# Reading a minibinder's interface with an FMN reductase-like protein

The surface this binder covers includes an exposed β-strand edge, a neighbouring helix and a loop bearing aromatic side chains. It belongs to an NADPH-dependent FMN reductase-like domain-containing protein from Desulfovibrionaceae.

Target sequence: MKLINILGSPRKKGTSARIAESFVEAAKIHGAQVDNFYLNNMDYRGCQGCEQCHTKADKCILKDDLTVVLDKMRSAEIAVFSTPVYMGGTSGQFKQFIDRTWSQVAVDYTSEQPFSSRLPDGKIAIFILTQADVEEKHTDIVERYTEIFGLYGYDIRVIRSAGLIDGRSDADVSAAQEKIVMLAHELLGTR

Starting binder, 64 residues: NYVYEYYASGKSFLKRLRRAYEEALAASDNGDDLEARREIATRVFYEVLEQGSGSSLDRRRRRR

Structure prediction before any mutation:
Amino acid sequence: MKLINILGSPRKKGTSARIAESFVEAAKIHGAQVDNFYLNNMDYRGCQGCEQCHTKADKCILKDDLTVVLDKMRSAEIAVFSTPVYMGGTSGQFKQFIDRTWSQVAVDYTSEQPFSSRLPDGKIAIFILTQADVEEKHTDIVERYTEIFGLYGYDIRVIRSAGLIDGRSDADVSAAQEKIVMLAHELLGTR
Amino acid sequence: NYVYEYYASGKSFLKRLRRAYEEALAASDNGDDLEARREIATRVFYEVLEQGSGSSLDRRRRRR
Repeated sequence: MKLINILGSPRKKGTSARIAESFVEAAKIHGAQVDNFYLNNMDYRGCQGCEQCHTKADKCILKDDLTVVLDKMRSAEIAVFSTPVYMGGTSGQFKQFIDRTWSQVAVDYTSEQPFSSRLPDGKIAIFILTQADVEEKHTDIVERYTEIFGLYGYDIRVIRSAGLIDGRSDADVSAAQEKIVMLAHELLGTR
Repeated sequence: NYVYEYYASGKSFLKRLRRAYEEALAASDNGDDLEARREIATRVFYEVLEQGSGSSLDRRRRRR
């Protein structure tokens, strides 16, 4: 089983990154092969709006550190996406990455299905979202990203941890870690 | 803190998108024109995105 782990946290020990680590470690116990991508250490640009992925190529034409990430999204059976909530959205580096994933959509206006996924069927997205704010805030982010990942044909599982009072890397995320370890057992434990 | 689980199917979203596009195209006077198709597809994409946000979430859980 191939897994990619895409860390949107600017801190390797941030709450979203620690929850993602618990999933990845559980998946490795079940024999998963994991590629880790810590976006904050990578050198890349956001989408340039050039449209060449839909007109002249079948992938993003930019050559930077995201090239390998976008490529491996097409082969991994599970993709883990994690980010804190910053300013009502994801982290900035995660948003820059997400804009580049538009290249994973094929567009053909002559077809009866003008938008389709370039990802094979049966892939799973694990979306990990952490927020200091109370649970009633930021549910729109969950909705928005399930639709984005849905456009790529993923089956989507979300773990959202809210009310992380200090928002610091030492916040207690054990409840989210327990749930996501159980999810890893569910998804990989029958293999 | 509070922990929530959600799940959704990408196949469901893509099916809704396809159906909405087919309906809009069938209702169009010039559905064979490429620019009309582009405009309809873009509009339908945006409408499905707005309409389906609540319906794509199937389950939620909390910890105390």

Nothing here is measured in a lab: every structure and outcome is computed.

The binder's first strand pairs with the target's backbone from Ile156 to Ala162. Its two helices cover the target's loop from Tyr109 to Phe115 and helix around Glu147 and Leu151. Each mutant carries edits to the binder and is compared with its parent, the best design so far.

## 1. Position 59

Q: Consider leucine in place of Arg59. Does it raise, lower or preserve predicted binding?

A: Preserves it. Neither side chain keeps steady contact with the target, which probably explains why removing the charge matters so little. The starting design remains the parent.

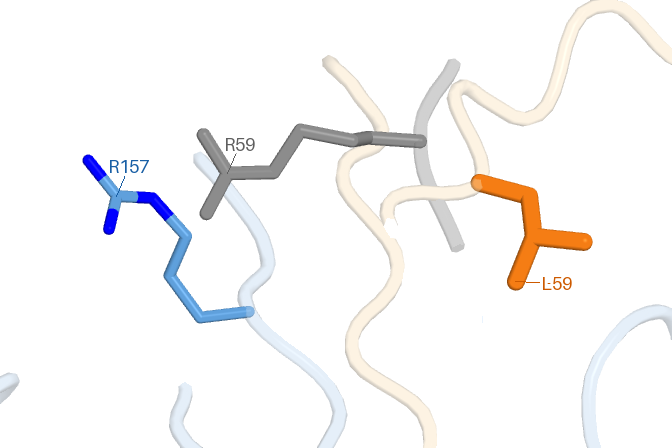
Leucine (orange) in place of binder Arg59 (gray), with target Arg157 (blue). In every panel, a dashed line is a polar contact in that particular model; the text follows the consensus of the predictions, so the two can differ.

## 2. Positions 7 and 42

Q: Is predicted binding better with alanine in place of Tyr7 and aspartate in place of Thr42?

A: Not better; about the same. Ala7 gives up the ring's packing against target Arg157, while Asp42 hydrogen-bonds to target Tyr109, which threonine only grazes. A loss and a gain may cancel. The parent stays.

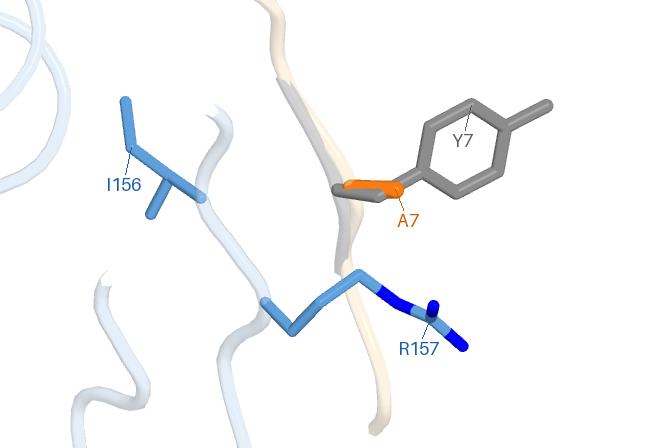
Alanine in place of binder Tyr7, with target Ile156 and Arg157.

## 3. Position 53

Q: Is predicted binding preserved with proline in place of Ser53?

A: Preserved and improved. This loop position loses a backbone hydrogen bond to target Glu147, as proline has no amide hydrogen, but now rests against both Glu143 and Glu147 on the target helix. Binder Arg16 also gains a salt bridge to that Glu147. The same bridge appears in mutant 2 without net benefit, so added packing or a stiffer loop is the likelier cause. This mutant becomes the parent.

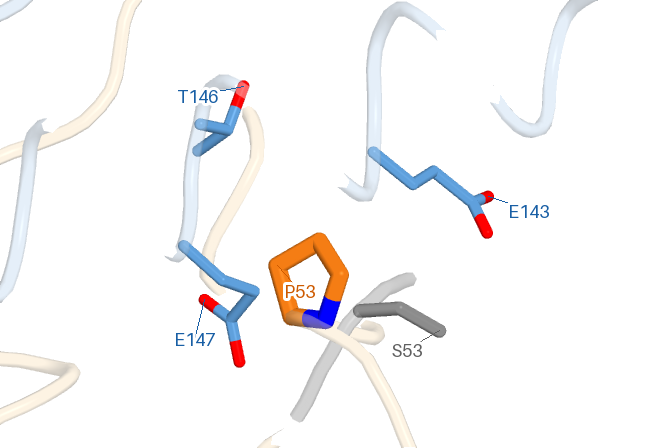
Proline in place of binder Ser53, with target Glu143, Thr146 and Glu147.

## 4. Positions 4, 57 and 62

Q: What's the verdict on phenylalanine in place of Tyr4, methionine in place of Leu57 and tyrosine in place of Arg62?

A: Neutral; predicted binding hardly moves. Phe4 keeps tyrosine's contacts, and Met57 reaches target Val142 as well as Thr146. Tyr62 gains a contact with target Lys179, but binder Val3 loses its own. New contacts need not add up to progress, and no edit is kept.

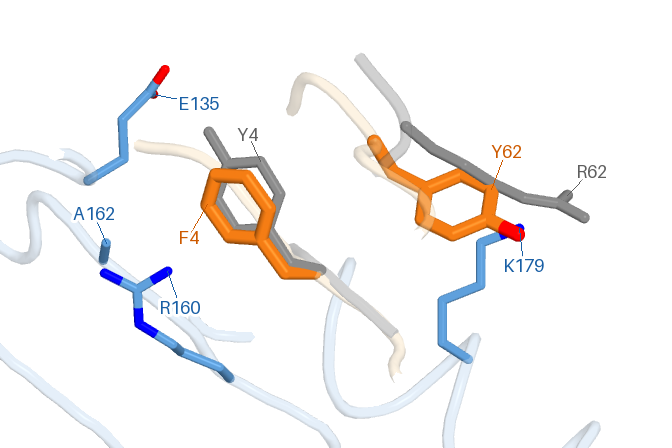
Phenylalanine in place of binder Tyr4 and tyrosine in place of Arg62, with target Glu135, Arg160, Ala162 and Lys179.

## 5. Position 4

Q: Should phenylalanine in place of Tyr4, alone, go into affinity maturation?

A: Optional; predicted binding seems unaffected. Either ring lies against target Glu135 while the backbone pairs with target Arg160, so the hydroxyl looks dispensable. The parent keeps tyrosine.

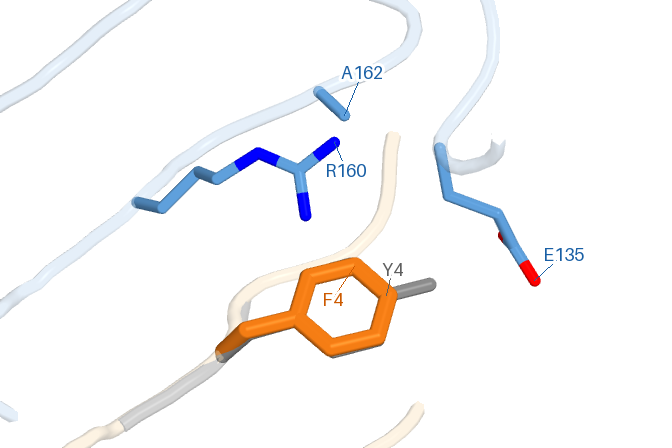
Phenylalanine in place of binder Tyr4, with target Glu135, Arg160 and Ala162.

## 6. Positions 4, 5 and 41

Q: Consider lysine in place of Tyr4, glutamine in place of Glu5 and phenylalanine in place of Ala41. Does predicted binding rise, fall or hold?

A: It falls sharply, leaving no reliable bound arrangement to inspect. In the parent, Tyr4 lies against target Glu135, Glu5 forms a salt bridge with target Lys179, and Ala41 nestles among target Tyr109, Pro114 and Phe115. A bulky ring might crowd that loop, but losing the strand's ring or negative charge could matter too. The parent stays.

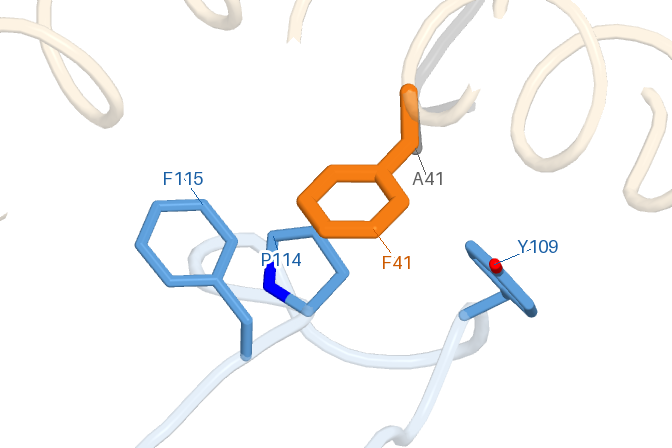
Phenylalanine in place of binder Ala41, with target Tyr109, Pro114 and Phe115.

## 7. Positions 9 and 38

Q: Is predicted binding better with tryptophan in place of Ser9 and asparagine in place of Arg38, or not?

A: Not. It's far worse, and the binder's placement becomes uncertain. The parent's Ser9 only brushes target Tyr154 and Asp155, while Arg38 lies against target Tyr109 and forms a salt bridge with target Glu51. Short, neutral asparagine may do neither job, or tryptophan may not fit the loop. Both edits are dropped.

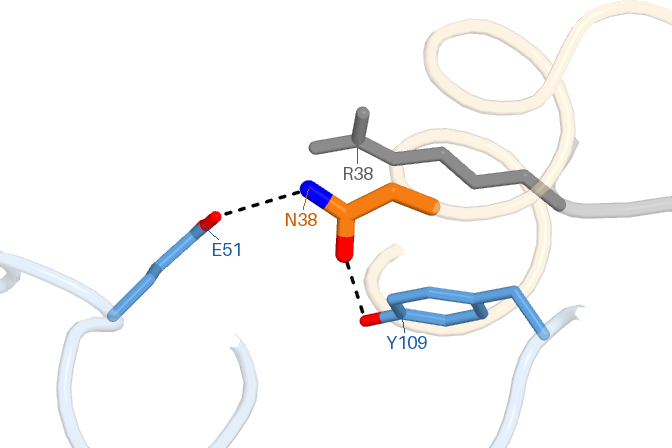
Asparagine in place of binder Arg38, with target Glu51 and Tyr109.

## 8. Positions 2, 4 and 62

Q: Is predicted binding preserved with serine in place of Tyr2, phenylalanine in place of Tyr4 and isoleucine in place of Arg62?

A: Yes, and it improves. Ser2 keeps the backbone pairing with target Ala162 and adds a hydrogen bond to target Glu135, a natural partner for a hydroxyl. Phe4 retains tyrosine's contacts. Ile62 meets target Lys179, whereas arginine has no steady partner, and binder Glu5 gains a salt bridge to target Arg157. Since Phe4 alone is neutral, the gain probably involves Ser2, Ile62 or the combination. All three enter the parent.

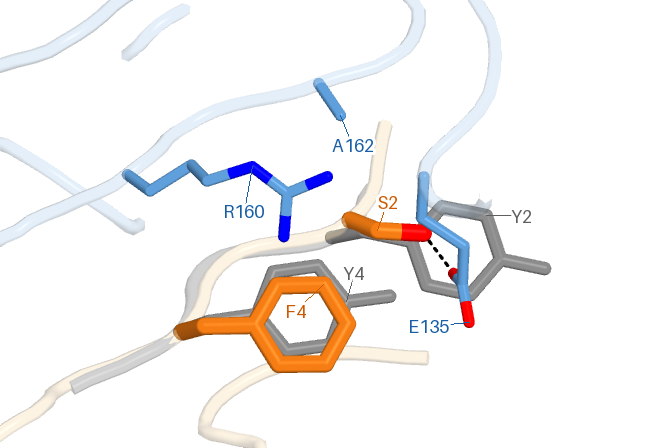
Serine in place of binder Tyr2 and phenylalanine in place of Tyr4, with target Glu135, Arg160 and Ala162.

## 9. Positions 7 and 38

Q: What's the verdict on phenylalanine in place of Tyr7 and tyrosine in place of Arg38?

A: Unfavourable, with weaker predicted binding. Position 7 still leans on target Arg157 and position 38 on target Tyr109, so the contacts do not explain the drop. The parent is unchanged.

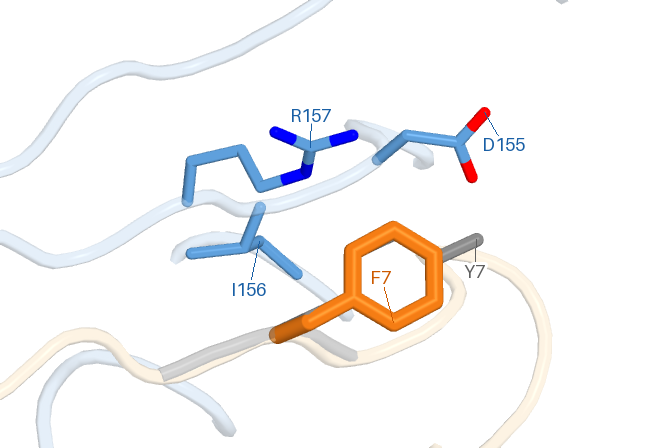
Phenylalanine in place of binder Tyr7, with target Asp155, Ile156 and Arg157.

## 10. Positions 5, 14 and 37

Q: Should glycine in place of Glu5, serine in place of Leu14 and glutamine in place of Arg37 go forward?

A: No; they are predicted to undermine binding severely, and no dependable complex emerges. The parent's Glu5 covers target Ile159 and forms salt bridges with target Arg157 and Lys179. Glycine would forfeit these contacts and could loosen the strand. Leu14 touches target Leu151, while Arg37 merely skims the target's loop. The blame cannot be assigned to one edit.

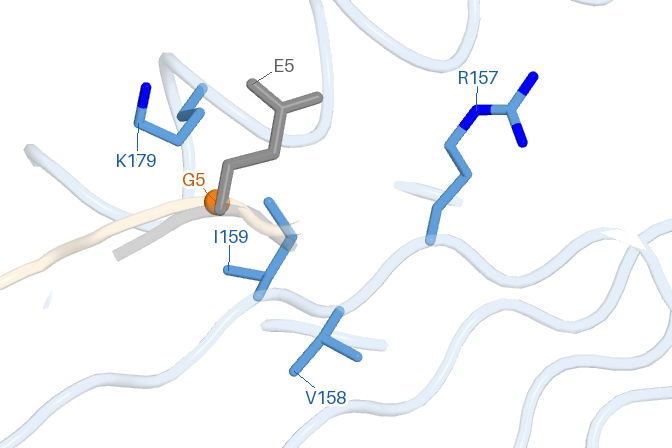
Glycine in place of binder Glu5, with target Arg157, Ile159 and Lys179.

## 11. Positions 14 and 45

Q: Consider phenylalanine in place of Leu14 and tyrosine in place of Phe45. Do they raise, lower or preserve predicted binding?

A: They lower it. Phe14 keeps target Leu151 and adds contacts with target Gln113 and Ser116. Tyr45 keeps target Phe115 and Leu151 but loses Trp102. A hydroxyl may suit that hydrophobic patch poorly, or the larger Phe14 may shift the fit. Neither is kept.

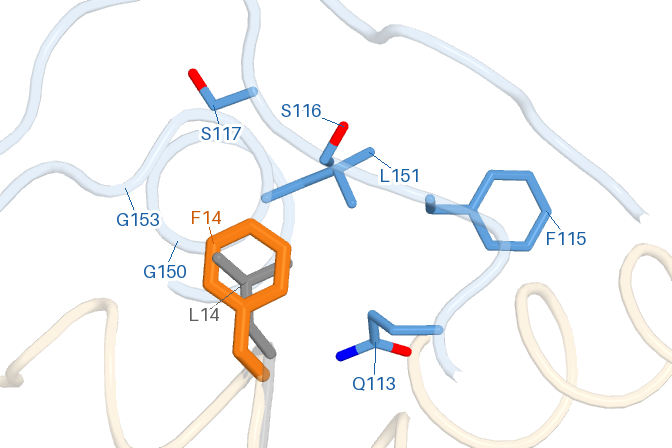
Phenylalanine in place of binder Leu14, with target Gln113, Phe115, Ser116 and Leu151.

## 12. Positions 38 and 49

Q: Is predicted binding better with leucine in place of Arg38 and arginine in place of Leu49?

A: No, much worse, with no trustworthy placement of the binder. In the parent, Arg38 contacts target Tyr109 and Leu49 contacts target Glu147. Arginine near glutamate sounds attractive, but a long, charged side chain may disrupt leucine's packing. Losing Arg38 is also a plausible cause. The parent stands.

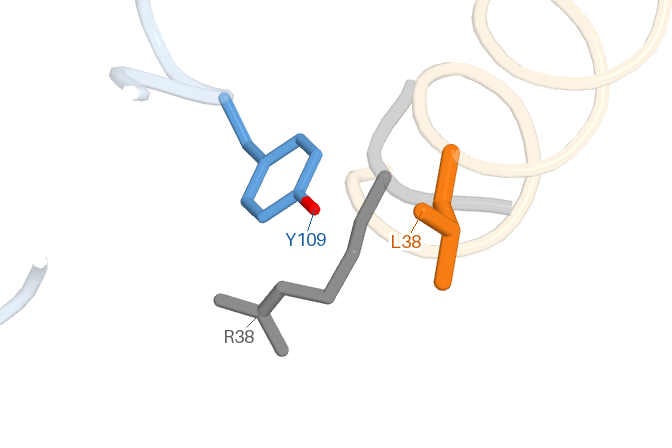
Leucine in place of binder Arg38, with target Tyr109.

## 13. Positions 8 and 14

Q: Is predicted binding preserved with leucine in place of Ala8 and arginine in place of Leu14?

A: Preserved and improved. Leu8 keeps the backbone bond to target Ile156 and adds side-chain packing against it and target Thr146. Arg14 trades leucine's contact with target Leu151 for a salt bridge to target Asp121. Fuller packing, the charge pair or both apparently outweigh the losses, which include binder Leu17 and Ala41 parting from target Phe115. This mutant becomes the parent.

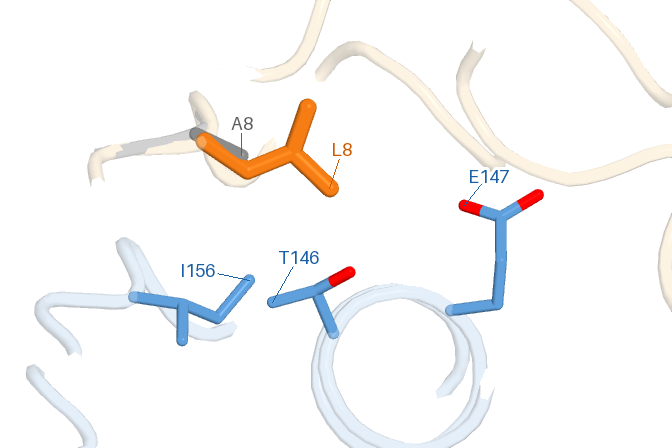
Leucine in place of binder Ala8, with target Thr146, Glu147 and Ile156.

## 14. Positions 1, 21 and 48

Q: What's the verdict on glycine in place of Asn1, phenylalanine in place of Tyr21 and glutamine in place of Val48?

A: Unfavourable: predicted binding weakens. Gly1 still hydrogen-bonds to target Asp172 but loses asparagine's packing against target Gly163 and Leu164. Phe21 stays on target Glu112 and Pro114, and position 48 still hardly reaches target Glu147. Binder Glu22 now approaches target Glu112, a possible source of repulsion. The parent stays.

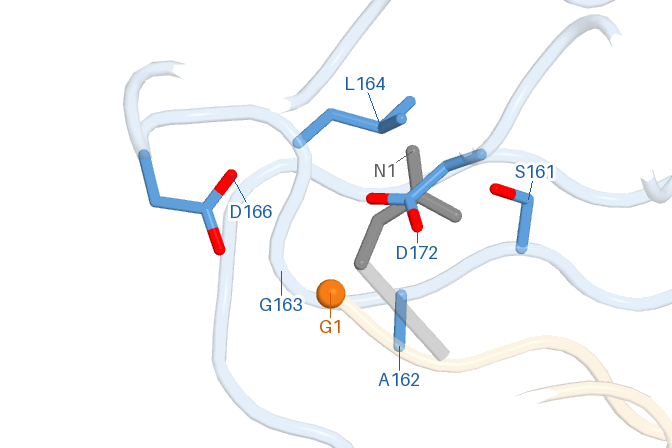
Glycine in place of binder Asn1, with target Gly163, Leu164, Asp166 and Asp172.

## 15. Position 1

Q: Does glycine in place of Asn1, alone, belong in affinity maturation?

A: Optional; predicted binding seems unaffected. Packing against target Gly163 and Leu164 again disappears, while a hydrogen bond to target Asp172 remains. Mutant 14's decline therefore probably involves Phe21, Gln48 or the combination. The parent keeps Asn1.

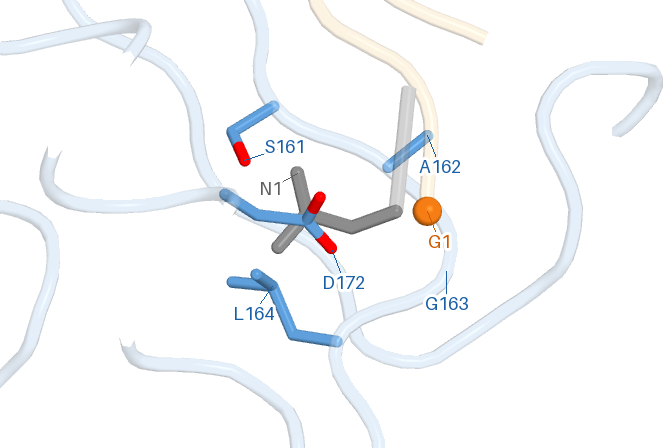
Glycine in place of binder Asn1, with target Gly163, Leu164 and Asp172.

## What this target wants from a binder

Mutant 13 is the best design overall, with far better predicted binding than the start and a confidently modelled interface. It carries Ser2, Phe4, Leu8, Arg14, Pro53 and Ile62.

Final sequence: NSVFEYYLSGKSFRKRLRRAYEEALAASDNGDDLEARREIATRVFYEVLEQGPGSSLDRRRIRR

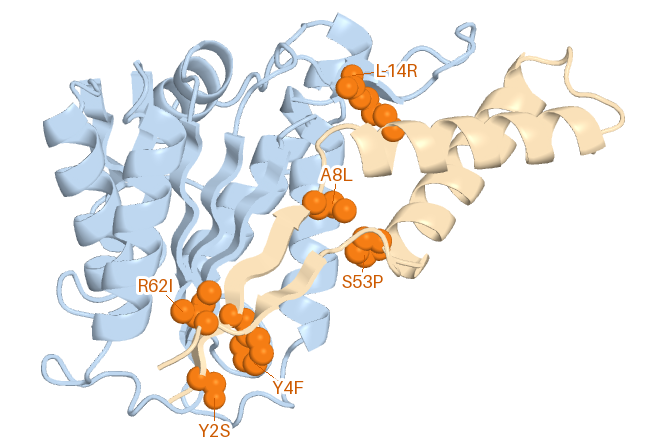
The final complex, with the target pale blue, the binder pale orange and side chains that differ from the start as orange spheres.

The predictions favour a binder strand paired with the target's edge through positions 2, 4, 6 and 8. Along it, they favour a small hydrogen-bonding residue at 2 and an aromatic ring at 4 beside target Glu135, an acid at 5 between target Arg157 and Lys179, and leucine at 8 against target Thr146 and Ile156.

Elsewhere, the favoured design has proline at 53 against the target helix, arginines at 14 and 16 facing target Asp121 and Glu147, isoleucine at 62 on target Lys179, and phenylalanine at 45 among target Trp102, Phe115 and Leu151. Only Pro53 shows a predicted gain as a single edit.

The predictions argue against glycine at 5, bulk at 41, a hydroxyl at 45, positive charge at 4 or 49, and replacing Arg38 beside target Tyr109, although each caution rests on mutants with several edits.